Designing a nanobody against the invertebrate-type lysozyme of Ruditapes philippinarum

This site on the invertebrate-type lysozyme of the clam Ruditapes philippinarum mixes charges of both signs, aromatic rings and glycine-rich loops. Water already serves polar groups well, so a binder that covers them must make up for the interactions it displaces. All structures and binding effects described here are computed, and none was measured in a laboratory.

Target sequence: FAPGMVSQKCLLCMCKLESGGCKPIGCRMDVGSLSCGYFQIKQPYWIDCGKPGKDWKSCSNDINCSSKCVQQYMKRYATHYRCPLNCEGFAREHNGGPNGCHSSRTLKYWELLQKIPGCKGVKFS

Starting nanobody: EVQLVESGGGVVQPGGSLRLSCAASGFTISDYGMYWYRQAAGIERELIATINPEGDKYYVDSVKGRFTISRDNSENTMYLQMNSLRAEDTGLYYCARSSPGKGGYGYWGQGTLVTVSS

Predicted starting complex, target first:
Amino acid sequence: FAPGMVSQKCLLCMCKLESGGCKPIGCRMDVGSLSCGYFQIKQPYWIDCGKPGKDWKSCSNDINCSSKCVQQYMKRYATHYRCPLNCEGFAREHNGGPNGCHSSRTLKYWELLQKIPGCKGVKFS
Amino acid sequence: EVQLVESGGGVVQPGGSLRLSCAASGFTISDYGMYWYRQAAGIERELIATINPEGDKYYVDSVKGRFTISRDNSENTMYLQMNSLRAEDTGLYYCARSSPGKGGYGYWGQGTLVTVSS
Repeated sequence: FAPGMVSQKCLLCMCKLESGGCKPIGCRMDVGSLSCGYFQIKQPYWIDCGKPGKDWKSCSNDINCSSKCVQQYMKRYATHYRCPLNCEGFAREHNGGPNGCHSSRTLKYWELLQKIPGCKGVKFS
Repeated sequence: EVQLVESGGGVVQPGGSLRLSCAASGFTISDYGMYWYRQAAGIERELIATINPEGDKYYVDSVKGRFTISRDNSENTMYLQMNSLRAEDTGLYYCARSSPGKGGYGYWGQGTLVTVSS
């Protein structure tokens, strides 16, 4: 994965949760719009992370481009909204958008992430 | 409860203008990325414009220079000003606050119909 604020272990856990084993699964309909690739990135997320790569869909299905997008999204929004700079803060921000790390609605996402084999205790990495 | 209600759609001639509104309740509109999508018959919804919490705006190439996204935080309302309308702009227009993640909290309005006909 691309380097940045989010640890490699945290990115792996998010990747496994989002694509069911960290896979380039293409685009799937999710609540009325497409989510694509390893991290199930929607087009607005890709725009907000600075539009890395050739386009949204190809970037989302490339492990290095999509993880770079996650890193840049967190640098922009997790720091701005004063999320905890740990895997819980980043995972909840990824799930809930710009203020997602403070929303009770993202707690279930964080619980599911920690149930992935090897992801218990990832908060501290 | 999060709700989004679009209004302002209608029938307009090519070259005409419309202003769409998206009234939000149950959340503060300036805390989230807000989006306009449109859907022509038989096609998947396409993103057309975004406004992020910082006020940065994005437009797809097909509408850039003709459409303007804005918001009024005191009214908790987002707008889409559509100028120089073309037949290909015909479709159902949705406002959205979508989650970036799997199984997220994507919230959509019911849509407002825009018909551009000569």

Numbering runs sequentially along each chain and follows no antibody scheme. Residues belong to the nanobody unless marked as the target's. Each round is compared with the current lead, initially the starting nanobody, which the model cannot place reliably on the target.

1. What does P100G+G106E do in CDR3, the third binding loop? Without a reliable pose, neither original residue has known contacts. Result: The predicted effect is negative, and the starting design stays. The pose remains uncertain, so contacts cannot explain the decline.

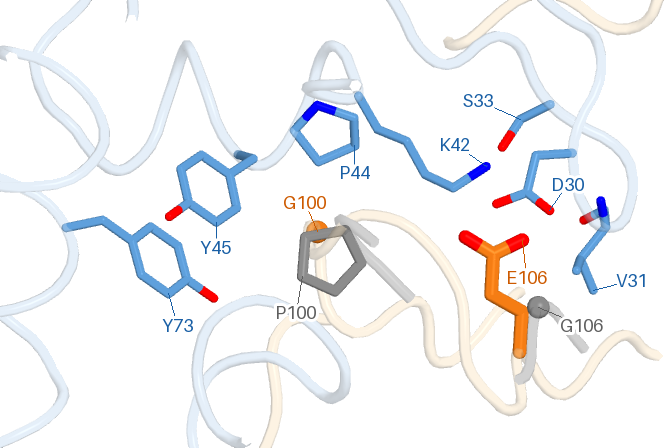
P100G+G106E near target D30, S33, K42 and Y45, with old side chains in gray, new ones in orange and target residues in blue. Only one of the repeated predictions is pictured each time, with dashes for its possible hydrogen bonds; the text follows the consensus of the predictions, so the two can differ.

2. How does N52Y fare in CDR2? It puts an aromatic ring in place of a small amide whose partners are unknown. Result: The variant is less likely to bind, by the model, and is dropped. It too lacks a dependable pose, leaving the cause open.

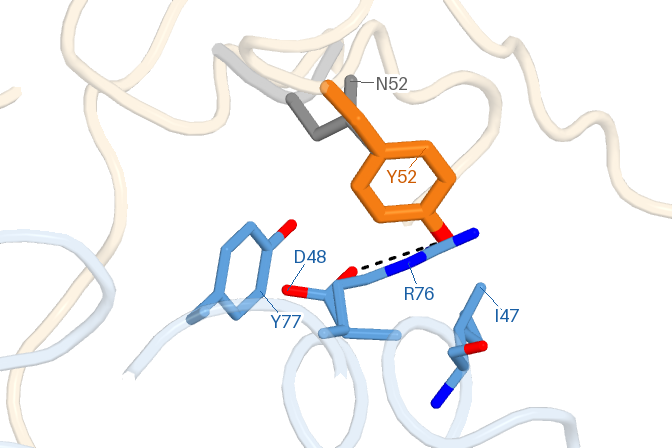
N52Y with target I47, D48, R76 and Y77.

3. What follows from G101S in CDR3? The glycine has no side chain and no assignable contacts. Result: The predicted effect is positive, and this becomes the current lead. A credible pose emerges, with S101 resting against target H94 and hydrogen bonding to its backbone. The hydroxyl probably anchors the loop, and serine may also limit its flexibility.

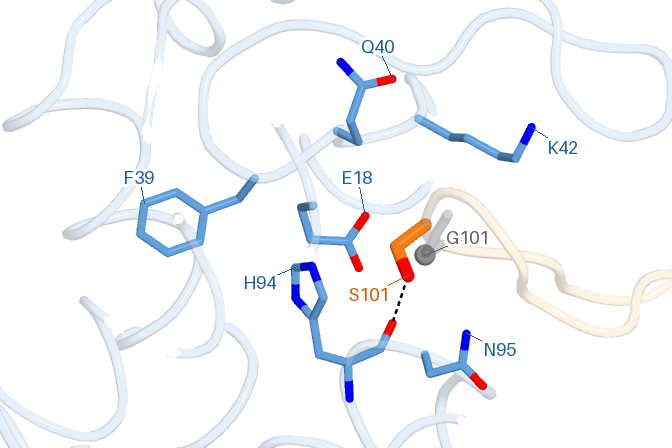
G101S with target E18, H94 and N95.

4. What happens with Y35W+S101N? In CDR1, Y35 lies against target P44, while S101 holds the backbone of target H94. Result: Predicted binding falls steeply, and the current lead stands. The model can no longer settle on a pose. Either larger side chain may fit poorly, but their effects cannot be separated.

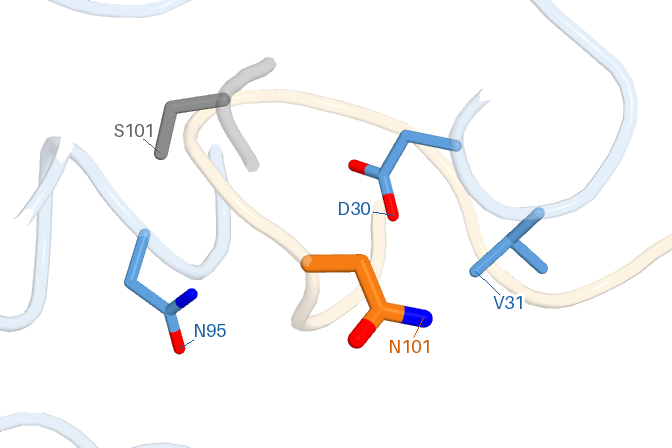
S101N with target D30, V31 and N95, the old binder laid onto the new pose.

5. How does CDR2 respond to P53W+D56W? P53 only grazes target Y77, Y81 and P98, and D56 forms a salt bridge with target R76. Result: The predicted effect is strongly negative, so neither mutation is kept. No trustworthy pose remains. Tryptophan cannot replace the charge pairing, and two bulky rings may also crowd the loop.

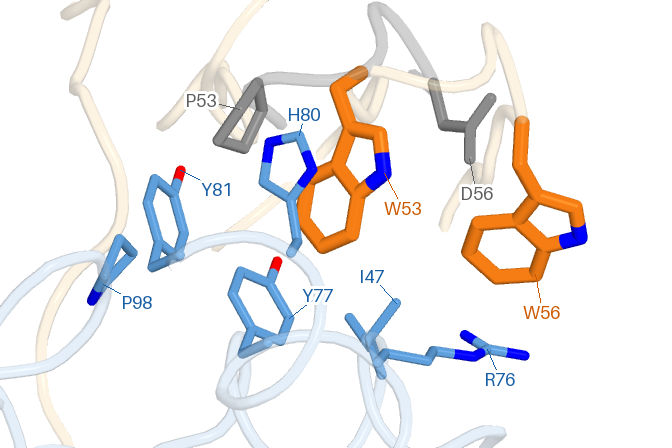
P53W+D56W with target R76, Y77, Y81 and P98.

6. What does P100G+G106E do with S101 in place? P100 shares a backbone hydrogen bond with target K42 and sits against target Y45, G96 and G97. G106 just reaches target V31. Result: By the model, this design is more likely to bind, and both mutations carry forward. G100 bonds backbone to backbone with target N95. E106 forms a salt bridge with target K42 and a hydrogen bond with target S33. S101 adds bonds to target E18 and the target H94 backbone, though G103 loses its bond to target N95. The same pair was unfavorable in round 1, which suggests that S101 must position the loop before these interactions can help.

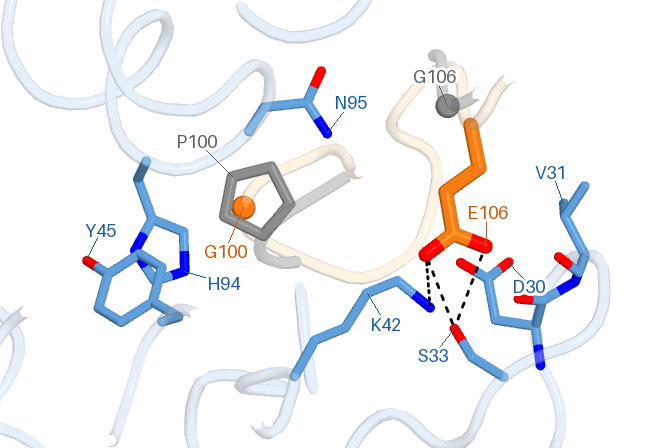
P100G+G106E with target S33, K42, H94 and N95.

7. What comes of D31W+N52W? The backbone of D31 in CDR1 hydrogen bonds to target Y81, and N52 in CDR2 bonds to target Y77. Result: Binding becomes far less likely in the model, and the pair is discarded. The placement turns uncertain again. Together with round 2, this hints that position 52 suits a small polar group better than a ring, although D31W could be responsible.

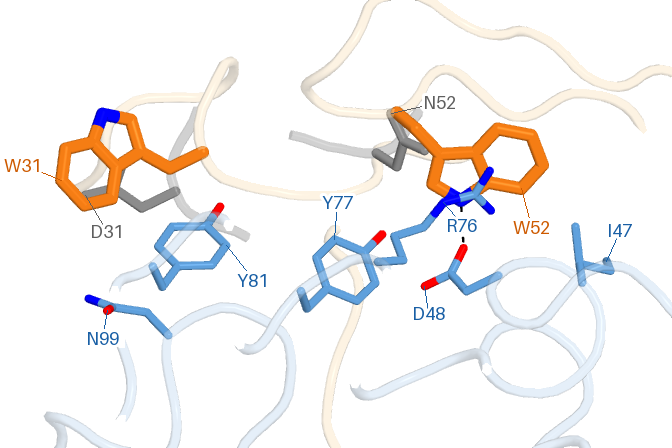
D31W+N52W with target D48, Y77, Y81 and N99.

8. How does S98I+Y105E play out in CDR3? S98 makes slight contact with target G96, and Y105 leans on target R105. Result: The predicted effect is strongly positive, giving a new current lead. I98 packs against target K42, and E105 stays against target R105. E106 gains hydrogen bonds to the backbone of target G32 and S33, while D31, Y32 and P53 lose their contacts with target Y81, N99 and Y77, respectively. Isoleucine plausibly covers the lysine's hydrocarbon stem while glutamate complements the arginine's charge, but neither is tested alone.

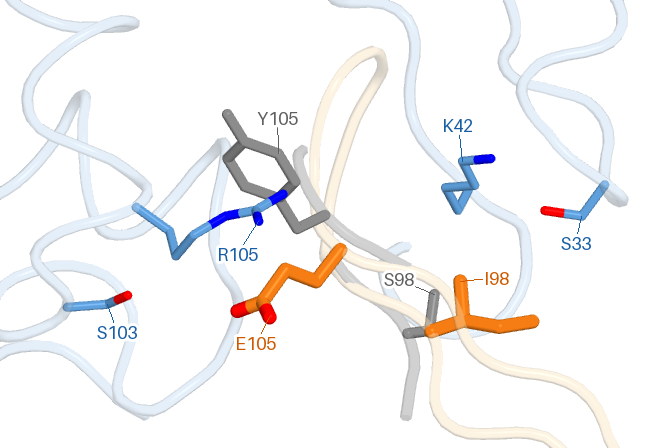
S98I+Y105E with target S33, K42, S103 and R105.

9. What is the effect of S99A+S101G, which removes two CDR3 hydroxyls? S99 touches target G96, while S101 rests on target H94 and hydrogen bonds to target E18 and N95. Result: The model rates binding less likely, so both serines stay. A99 still touches target G96, and G101 makes a backbone bond with target H94. However, the S101 side-chain bonds vanish, as do those from G100 to target K42 and N95 and from K102 to target E18. D31, Y32 and P53 regain their contacts, apparently too little to offset a loosened CDR3.

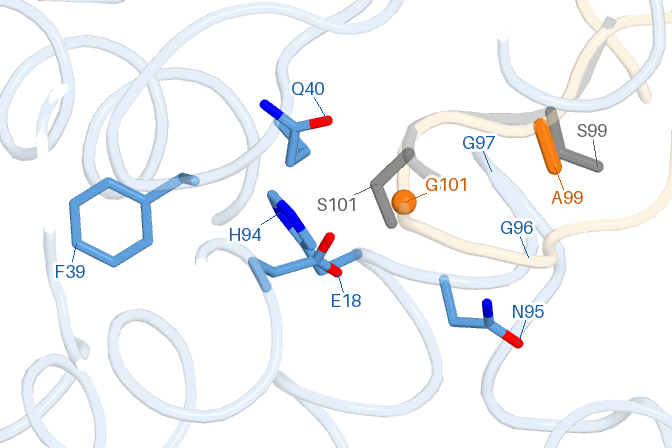
S99A+S101G with target E18, H94, N95 and G96.

10. What about S99Y+G103L in the same loop? S99 sits against target G96, and the G103 backbone bonds to target D30. Result: A large negative effect is predicted, and the current lead is unchanged. Both contacts survive, with Y99 also reaching target N95 and L103 reaching target L17 and Y109. Yet S101 loses its bond to target N95, and R97 comes close to the similarly charged target R105. The extra bulk may shift the loop at a cost greater than the added packing repays.

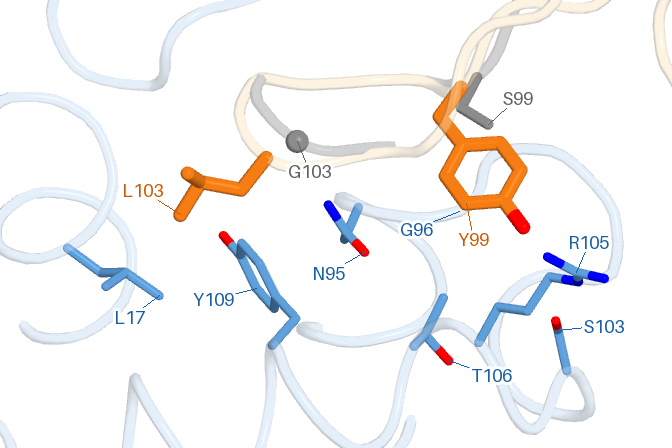
S99Y+G103L with target L17, N95, G96, R105 and Y109.

11. Where does Y58W+G104T take the design? Y58 in CDR2 lies against target I47 and K51, and G104 in CDR3 brushes target N95. Result: The predicted effect is negative, and the pair is set aside. W58 keeps the tyrosine's partners, while T104 finds no lasting contact. Despite some gains elsewhere, D56 loses its salt bridge with target R76, and E105 parts from target R105. Branched threonine may disturb a loop shape that glycine allows.

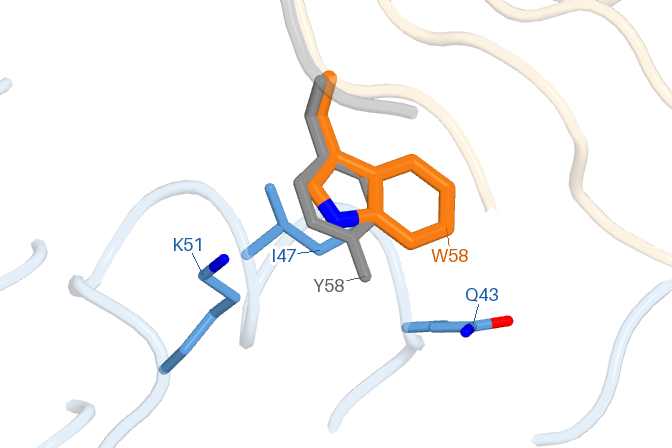
Y58W with target Q43, I47 and K51.

12. Does D56E change the prediction? It lengthens by one carbon the CDR2 acid that pairs with target R76. Result: The predicted effect is about neutral, and D56 is retained. E56 makes the same salt bridge, suggesting that charge matters more here than exact reach.

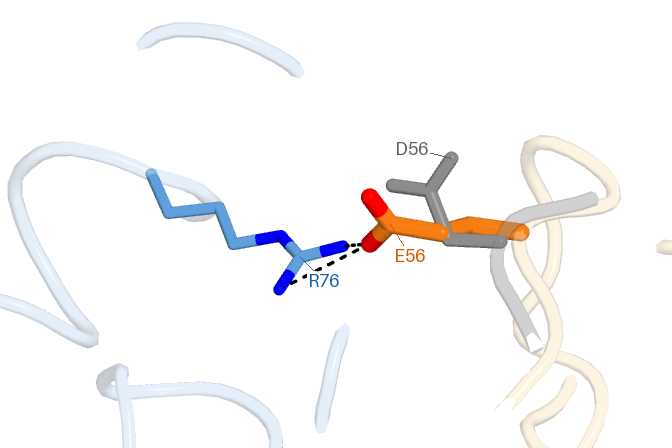
D56E with target R76.

13. What does E54F+Y58W do in CDR2? E54 has only glancing contact with target Y77 and H80, and Y58 rests on target I47 and K51. Result: The model makes this design more likely to bind, and it becomes the current lead. F54 packs against target R76, Y77 and H80, while W58 keeps the tyrosine's partners. N52 moves its hydrogen bond from target Y77 to target D48, and P53 settles against target Y77. The phenyl ring probably suits the flat faces of its neighbors, though W58 may share the credit.

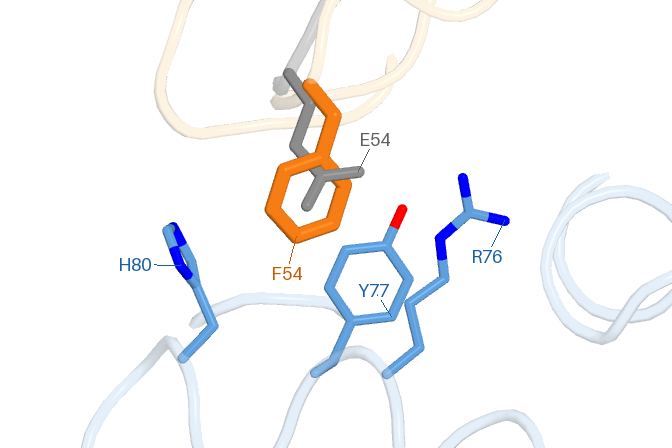
E54F with target R76, Y77 and H80.

14. How does F54V+G100D compare? F54 in CDR2 covers target R76, Y77 and H80, and G100 in CDR3 makes backbone bonds with target K42 and N95. Result: The predicted effect is sharply negative, and neither mutation is adopted. V54 reaches only target H80. D100 keeps the bond to target K42, loses that to target N95, and presses against target Y45, Y73 and G97, hydrogen bonding to target Y73. S99 and S101 also lose contacts. Reduced CDR2 packing and a partly buried charge are both plausible causes.

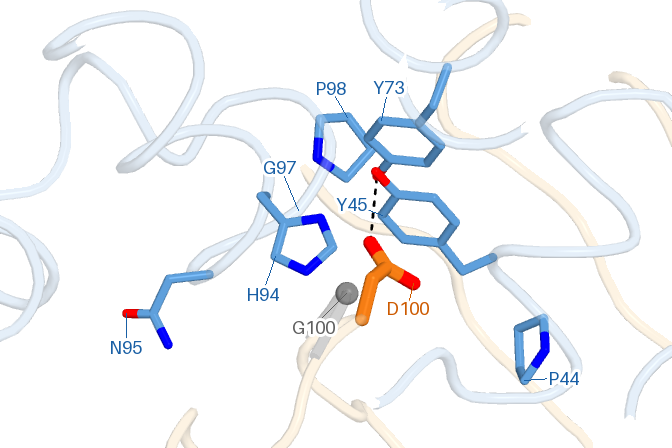
G100D with target Y45, Y73, N95 and G97.

The best design overall comes from round 13 and carries E54F+Y58W+S98I+P100G+G101S+Y105E+G106E. By the model, it is far more likely to bind than the start, and its interface is predicted with confidence.

Final sequence: EVQLVESGGGVVQPGGSLRLSCAASGFTISDYGMYWYRQAAGIERELIATINPFGDKWYVDSVKGRFTISRDNSENTMYLQMNSLRAEDTGLYYCARISGSKGGEEYWGQGTLVTVSS

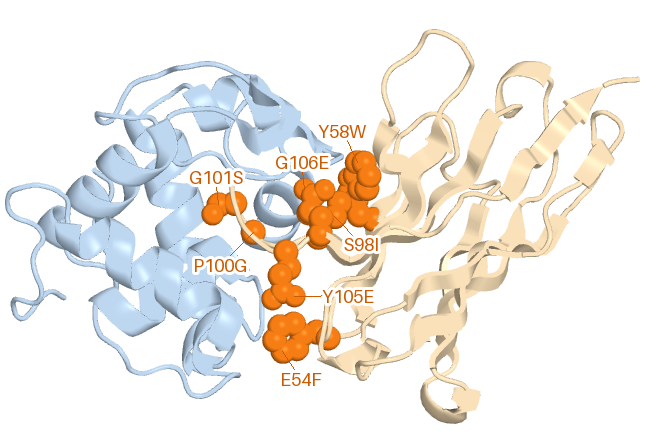
The whole final complex, with the target in pale blue, the binder in pale orange and side chains that differ from the start as orange spheres.

The predictions favor a CDR3 with small residues at positions 99 to 101, 103 and 104, lying close to target H94, N95 and G96. Serine at 101 has the clearest support, as the only gain traced to a single mutation. Around this core they favor a hydrophobic side chain at 98 against target K42, and acids at 105 and 106, which in the final design form salt bridges with target R105 and K42, respectively.

In CDR2, the predictions favor a small hydrogen-bonding residue at 52, an aromatic ring at 54 against target R76, Y77 and H80, either acid at 56 for target R76, and an aromatic at 58 over target I47 and K51. Y35 and framework L47 cover target P44. The changes to avoid, mostly judged in pairs, are large rings at 52, 53 and 56, added bulk in the middle of CDR3, and replacement of S101. On this target, extra contact area is not expected to help when it displaces well-placed hydrogen bonds and charge pairs.